The target was a nuclear transport factor 2 family protein from an unclassified Paraburkholderia, with this sequence: MSEATAICELATRFFDAIETGNVQDVEACFSHDAVVWHNFDDLEQHWTKIVPTLAGMIERISDRRYSNRRLVPFSGGFVQQHLLSGVRKDGVRVSLTAALIAEVKDNRITRIDEYIDSAQIPAFLVQV

The starting design was a 64-residue minibinder: SIKELIIKEAEEVPEGEDKKLLEKLAENIDSPDFISLLNELRDKYGDKFPDLVEELFDWTSSVQ

The predicted pose of the binder on its target:
């Protein structure tokens, strides 16, 4: 299996796991010391801090879909652009656009740099 | 709720620009402007409200 094919399978597995709400499969995609950075706060956070907050979103937002995925592997990582959408508990459909660059080693994500349209974030966080 | 957390923090703060920013943040919890206001809070008053700032950024980092 080529490096590019393995990287694309990892990326697909990661986002599919979030769609299905399989937090254990999300955790399995990260390396031990993996970090996630977001453009809107310029913070690097260890995946063990990120995954519980993601589990919170999975509980609040139903029908999660990563659509318009434009996945491009490169040696040691991948880029993906996508639209994340879902339904709040009050029935409102929300969406945001994002692009990310991931680093991959030994078939595990070691870093995600994610660029999110931060104007779209609050709608996902509304607790109703 | 996150809004109630911000309001409770603001209630303990004497009148001033920091209290006004906390109140504005609470009023804009579901606004497109929320993230920029949160960054302003961190930049200007992060040392004064370190636990609140950490909690709010943890909350906002749940989207991927």
């Amino acid at each position: 299996m080529s490096e590019a094919t393995a990287i694309c399978e990892l990326a697909t597995r990661f986002f599919d796991a979030i769609e299905t709400g399989n937090v254990q499969d999300v955790e399995a995609c990260f390396s031990h010391d993996a970090v996630v950075w977001h453009n809107f706060d310029d913070l690097e956070q260890h995946w063990t801090k990120i995954v519980p907050t993601l589990a919170g979103m999975i509980e609040r937002i139903s029908d999660r879909r990563y659509s318009n995925r434009r996945l491009v592997p490169f040696s040691g990582g991948f880029v993906q652009q996508h639209l994340l959408s879902g339904v709040r508990k009050d029935g409102v459909r929300v969406s945001l656009t994002a692009a990310l660059i991931a680093e991959v080693k030994d078939n595990r994500i070691t870093r995600i740099d994610e660029y999110i349209d931060s104007a779209q974030i609050p709608a996902f966080l509304v607790q109703v | 709720s996150i809004k109630e957390l911000i309001i409770k923090e603001a209630e303990e703060v004497p009148e001033g620009e920091d209290k006004k920013l906390l109140e504005k943040l609470a009023e804009n919890i579901d606004s497109p402007d929320f993230i920029s206001l949160l960054n302003e809070l961190r930049d200007k008053y992060g040392d004064k409200f370190p636990d609140l700032v950490e909690e709010l950024f943890d909350w906002t980092s749940s989207v991927q």

In the starting model, the binder met the target through its third and fourth helices, a nearby loop and its tail. Binder Pro32, Phe34 and Ile35 lay along the target helix carrying Ser118 to Pro122, while binder Asn39, Arg42 and Phe57 met the target stretch from Phe40 to Leu43. Binder Glu54 and Asp58 formed salt bridges with target Lys49, and the tail reached target His38, Tyr66 and Leu96.

Every structure here, and every gain, loss or lack of effect, was estimated by computation rather than measured. All changes were made in the binder, and each variant was compared with the parent sequence, the best design up to that point.

We begin with Pro32 to Phe and Gln64 to Lys, which scored below the parent sequence. Proline had rested on target Ala119, and Gln64 had hydrogen-bonded to target His38 and, through its backbone, Tyr66. The variant could not be placed reliably, so the cost may have come from a bulkier loop, a charged tail or both.

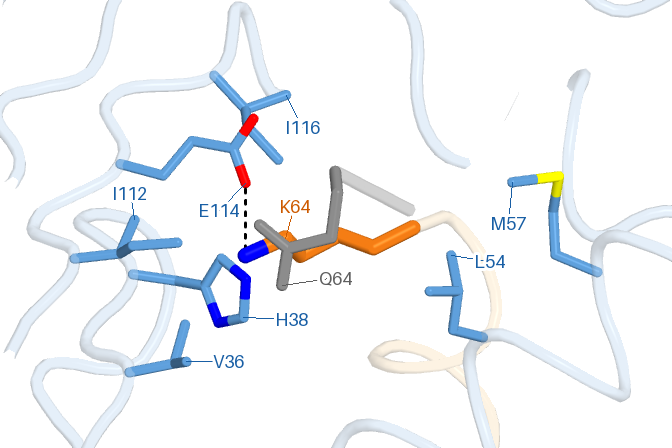
Gln64 to Lys near target His38, Leu54 and Glu114, with the old side chain gray, the new one orange and target residues blue. Each close-up shows one of several predicted models, with close polar atoms joined by dashes; the text follows the consensus of the predictions, so the two can differ.

For Asn39 to Phe with Phe57 to His, the predicted effect was negative. Asn39 had hydrogen-bonded to the backbone of target Phe40, which a phenyl ring cannot do. Phe57 had covered target Asp41 and Leu43, and histidine offers less nonpolar surface. Without a dependable structure, both explanations remained inferences.

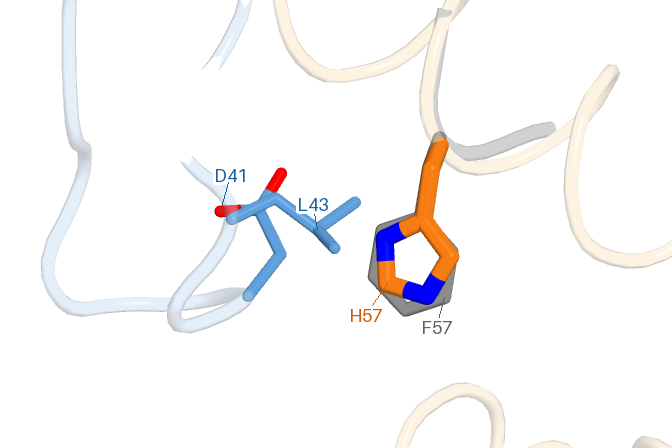
Phe57 to His beside target Asp41 and Leu43.

Ile2 to Phe, Ser62 to Gly and Val63 to Ile were together predicted to be beneficial, and became the parent sequence. Position 2, previously without a lasting contact, now reached target Leu125 and Gln127. Gly62 gave up serine's hydrogen bond to target Arg60 and made a backbone one to target Thr53. Ile63 stayed against target Leu96 and added a backbone hydrogen bond to target His38. Glycine's flexibility may have helped the tail settle, though no change was tested alone.

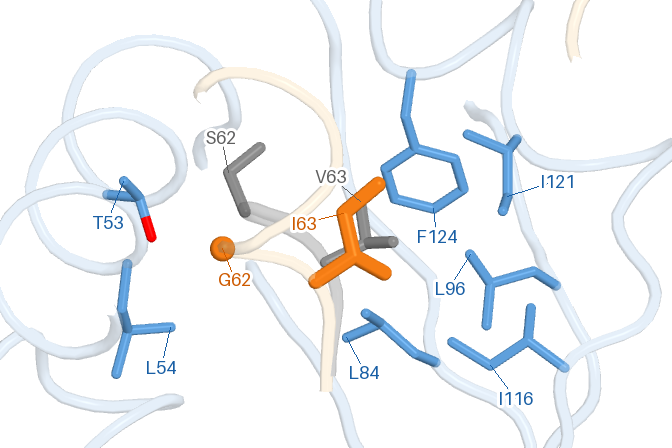
Val63 to Ile and Ser62 to Gly among target Thr53, Leu96, Ile121 and Phe124.

The variant carrying Ser1 to Leu, Arg42 to Leu and Ser61 to Asn scored far below its parent. Ser1 had only grazed the target, but Arg42 had hydrogen-bonded to the backbone of target Asp41, and Ser61 to target Gln45. No trustworthy complex emerged; disturbing those polar contacts was a plausible cause.

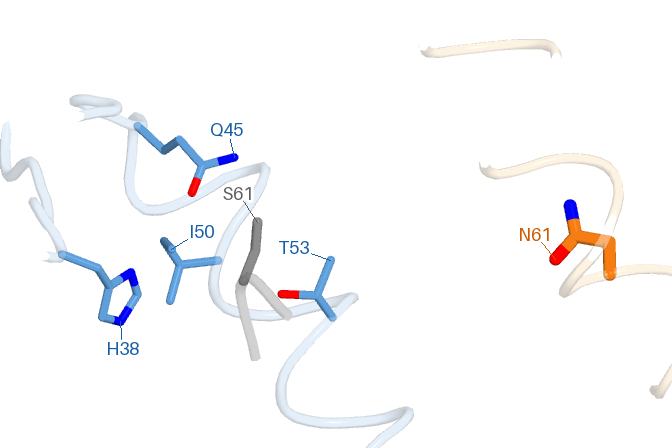
Ser61 to Asn, overlaid on the parent's pose, near target Gln45 and Thr53.

Ser61 to Leu with Gln64 to Arg was predicted to destabilize the complex greatly. The small serine had fitted against target Thr53 while bonding to Gln45, and Gln64 had bonded to target His38 and His82. Both replacements were larger, and leucine lacks a hydroxyl, so crowding or lost bonds might explain why the model found no clear placement.

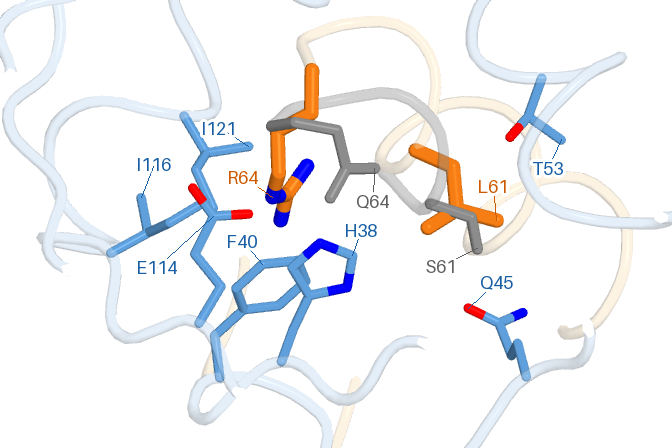
Gln64 to Arg and Ser61 to Leu, overlaid on the parent's pose, near target His38, Gln45 and Thr53.

With Pro32 to Ile and Arg42 to Met, the design was much less likely to bind, by the model, and its position was uncertain. The rigid proline next to target Ala119 was gone. Methionine kept much of arginine's reach, but could not donate its hydrogen bond to the backbone of target Asp41.

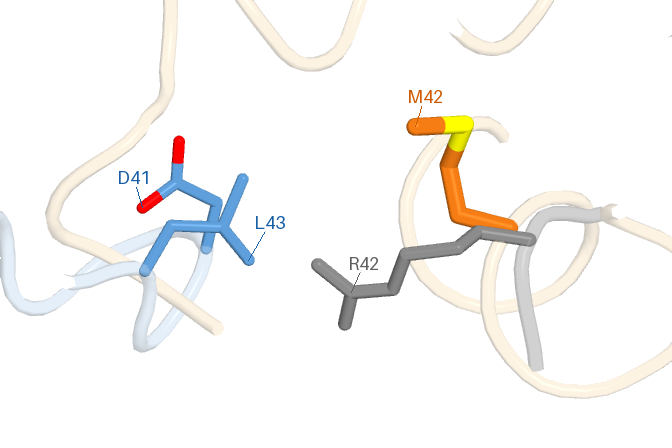
Arg42 to Met, overlaid on the parent's pose, beside target Asp41 and Leu43.

Pro32 to Ile appeared again with Phe34 to Ser, and the predicted effect was negative. The original pair had covered target Ala119, Pro122 and Leu125, a nonpolar patch. A small polar serine seemed a poor substitute for a ring there, although the new contacts could not be established.

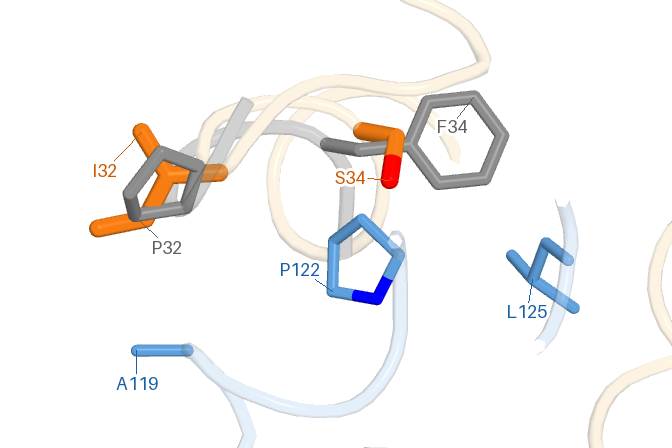
Phe34 to Ser and Pro32 to Ile by target Ala119, Pro122 and Leu125.

Glu54 to Arg with Phe57 to Trp was predicted to be deleterious. Glu54 had only brushed target Lys49 in this parent, but arginine would bring like charges together. Tryptophan may also have been too large for phenylalanine's place on target Asp41 and Leu43. The modelled complex was too uncertain to separate these ideas.

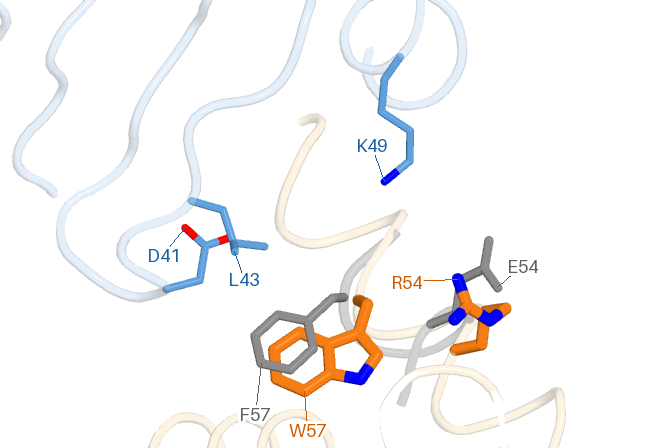
Phe57 to Trp and Glu54 to Arg near target Asp41, Leu43 and Lys49.

Next came Ile29 to Leu, Thr60 to Gly and Gly62 to Leu, with a strongly negative predicted effect. Ile29 had been marginal to the interface, whereas Thr60 had leaned on target Phe40 and Leu125, and Gly62 had bonded to target Thr53. No reliable arrangement was found. Glycine may have loosened the fourth helix while leucine crowded the tail.

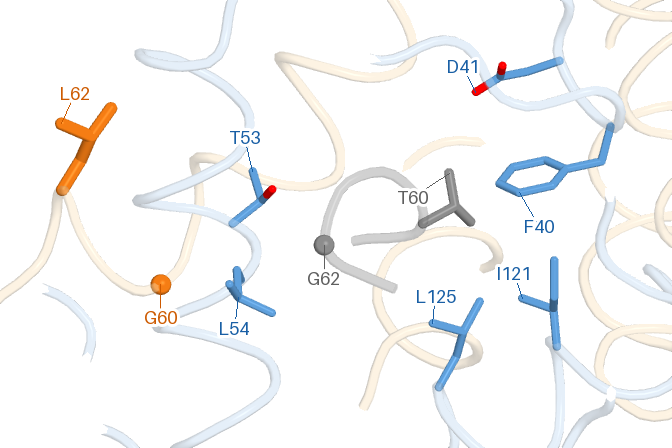
Gly62 to Leu and Thr60 to Gly, overlaid on the parent's pose, near target Phe40, Thr53 and Leu125.

Phe2 to Ala, Trp59 to Gln and Gly62 to Ile scored below the parent sequence. This removed two aromatic side chains that between them had touched target Arg60, Leu125 and Gln127, and put a branched residue in the tail. Lost surface or lost flexibility could have mattered, but the binder's placement was unresolved.

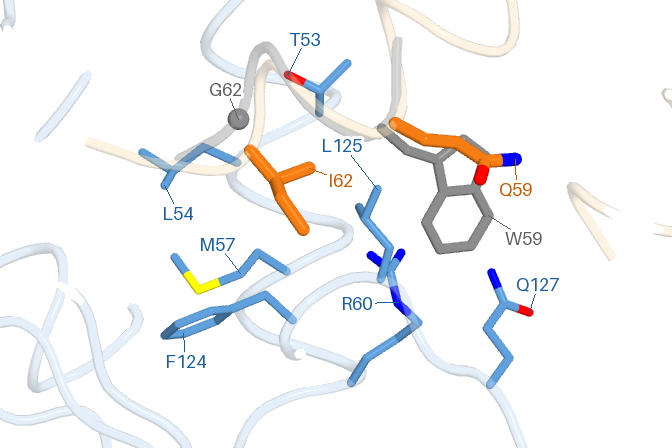
Gly62 to Ile and Trp59 to Gln near target Thr53, Arg60 and Gln127.

Ile35 to Phe with Trp59 to Gln made binding less likely, by the model. Ile35 had nestled among target Phe40, Ser118 and Ile121, where a broad ring might not fit, and glutamine offered less surface than tryptophan to target Arg60 and Gln127. There was no firm structure to confirm either reading.

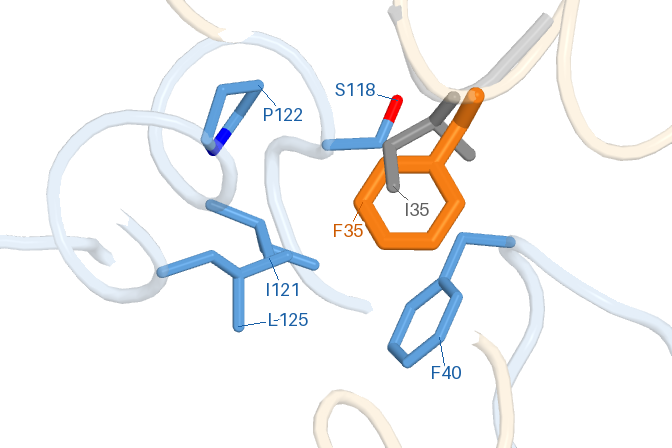
Ile35 to Phe among target Phe40, Ser118 and Ile121.

Glu12 to Lys with Gln64 to Ile was predicted to stabilize the complex, and both changes were carried forward. Position 12 had no persistent target contact before or after. Position 64 exchanged hydrogen bonds to target His38 and His82 for contact with target Phe14 and a backbone bond to Tyr66. This suggested that a nonpolar terminal side chain suited the site, though an indirect contribution from Lys12 remained possible.

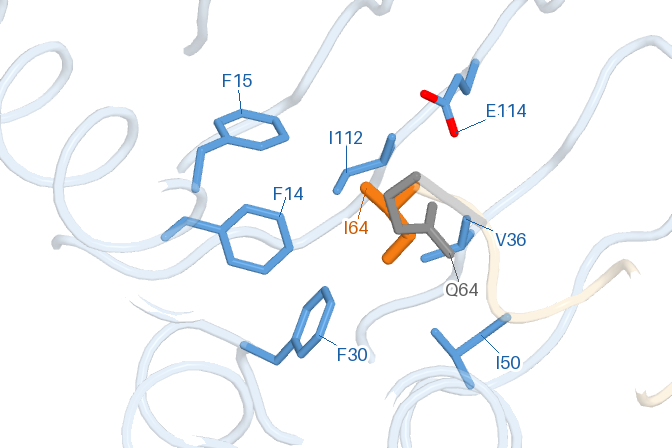
Gln64 to Ile near target Phe14, Phe15 and Ile50.

The combination of Glu54 to Tyr and Gly62 to Ser scored below this new parent. Tyr54 found no lasting partner, and binder Asp58 lost its salt bridge to target Lys49. Ser62 touched target Thr53 and Met57, but the hydrogen bonds from binder positions 61 and 62 to Thr53 disappeared. The added packing apparently did not repay those polar losses.

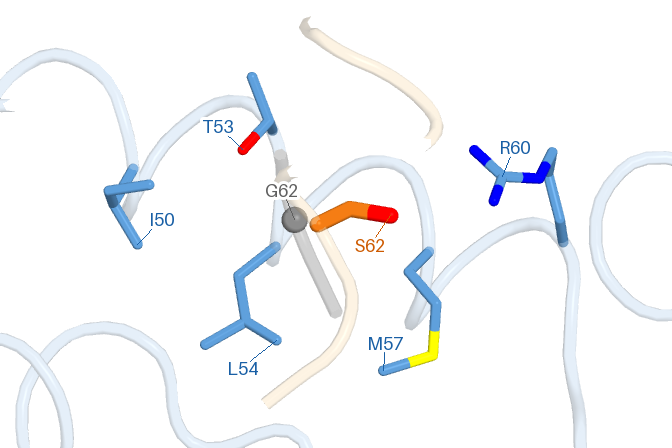
Gly62 to Ser beside target Thr53, Leu54 and Met57.

Pro32 to Ile, Phe34 to Leu and Ile35 to Gln were predicted to be highly deleterious. All three original residues had lain along the target helix from Ser118 to Pro122, with Ile35 also touching target Phe40. Reshaping that patch and making it more polar probably spoiled the fit, though the model gave no dependable view of it.

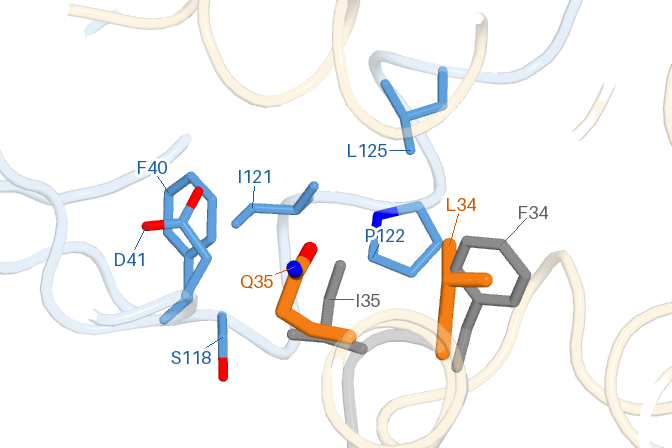
Ile35 to Gln and Phe34 to Leu near target Phe40, Ile121 and Pro122.

Ile29 to Pro with Arg42 to Met scored far below the parent sequence. Ile29 had scarcely reached target Pro122, but proline could have distorted the binder's loop. Methionine again removed the hydrogen-bond donor for the backbone of target Asp41, and again the binder could not be positioned with confidence.

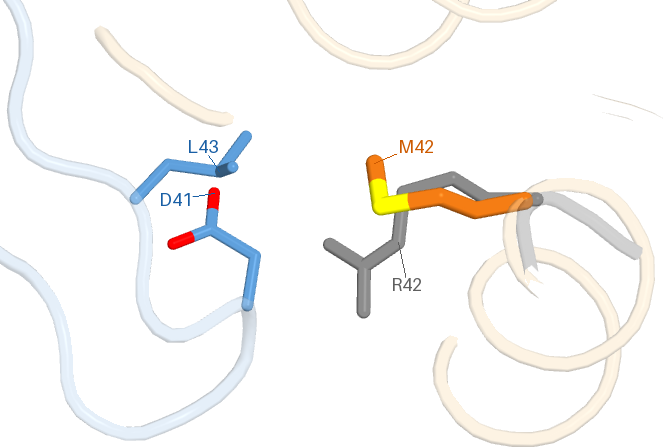
Arg42 to Met near target Asp41 and Leu43.

For Asn39 to Lys with Ile63 to Phe, the predicted effect was strongly positive, and this variant became the parent sequence. Ile63 had touched target Ile116 and Ile121. Phe63 kept the backbone bond to target His38 and spread across target Met57, Leu96, Ile121, Phe124 and Leu125, while binder Ile64 gained target Phe15. Lys39 lay against target Phe40 in place of the earlier hydrogen bond. Better filling of a hydrophobic pocket seemed the likeliest explanation, but the two changes were never separated.

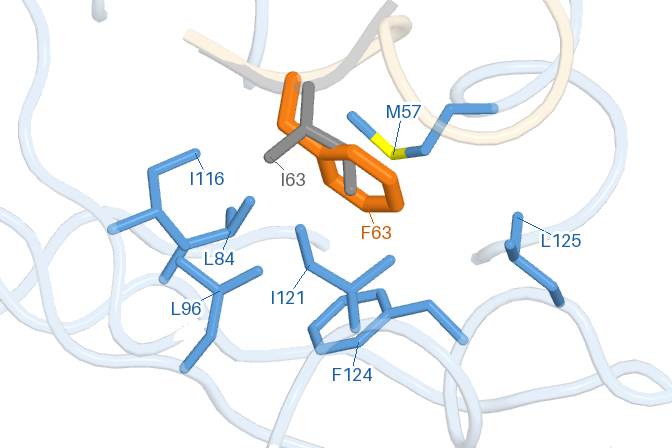
Ile63 to Phe among target Met57, Leu96, Ile121, Phe124 and Leu125.

Phe57 to Trp with Gly62 to Lys left the design much less likely to bind, by the model. Phe57 had rested on target Asp41, and Gly62 had lightly touched target Thr53, Leu54 and Met57. A long charged side chain may have lacked room beside that helix, as may the larger ring at 57; the new geometry was uncertain.

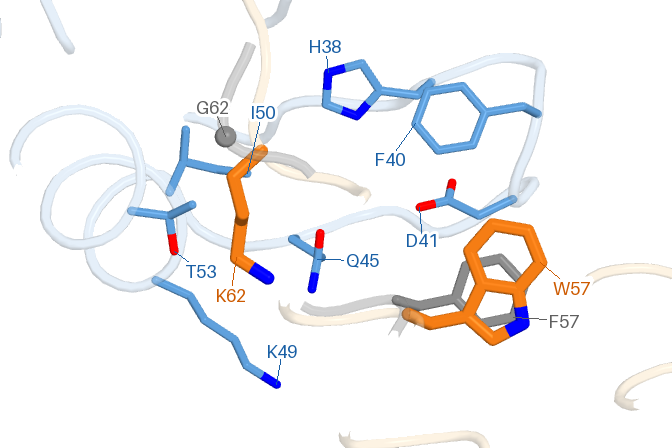
Gly62 to Lys and Phe57 to Trp near target Asp41, Lys49 and Thr53.

Ser31 to Gln with Pro32 to Phe was predicted to destabilize the complex severely. Ser31 had skimmed target Pro122 and Pro32 had sat on target Ala119, but neither replacement held a contact. Binder Asp30, Ile35 and Lys39 also lost contacts with target Val126, Ile121 and Phe40, respectively. Despite some gains elsewhere, the altered loop appeared to unsettle this side of the interface.

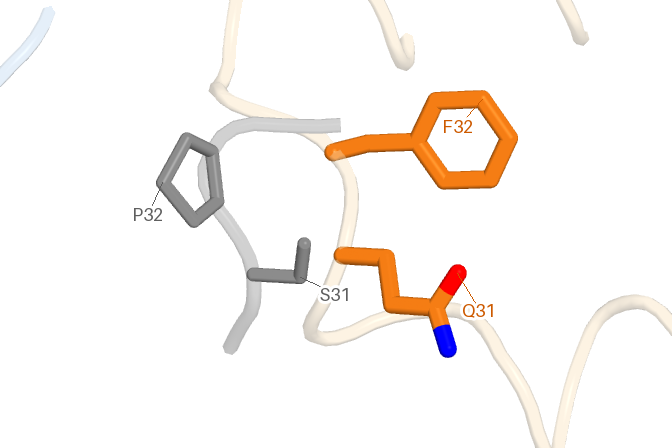
Pro32 to Phe and Ser31 to Gln, with the parent binder overlaid on the new pose and no target residue close enough to draw.

The best design overall therefore came from the Asn39 to Lys and Ile63 to Phe variant, which also inherited Phe2, Lys12, Gly62 and Ile64. It scored far above the starting design, with a confidently predicted interface and this sequence: SFKELIIKEAEKVPEGEDKKLLEKLAENIDSPDFISLLKELRDKYGDKFPDLVEELFDWTSGFI

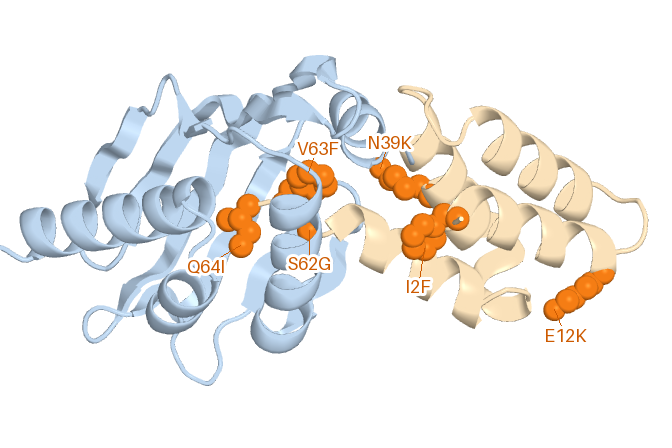
The final complex, with the target pale blue, the binder pale orange and side chains that differ from the start as orange spheres.

So what did this target want from a binder? The predictions favored a tail with glycine at 62, an aromatic ring at 63 in the pocket around target Leu96 and Phe124, and a nonpolar side chain at 64 against target Phe14, Phe15 and Ile50. The tail's backbone supplied the hydrogen bonds to target His38 and Tyr66. Around it, they favored keeping binder Pro32, Phe34 and Ile35 on the target helix, Arg42 and Phe57 at target Asp41, Trp59 and Thr60 on target Leu125, and acidic residues at 54 and 58 facing target Lys49. Lysine was accommodated at 39.

The predictions disfavored variants that replaced binder Pro32, Arg42 or Phe57, enlarged Ser61 or Gly62, or put a positive charge at 54 or 64. Because changes always came in groups, these were patterns across variants, and the share owed to any single residue remained an inference.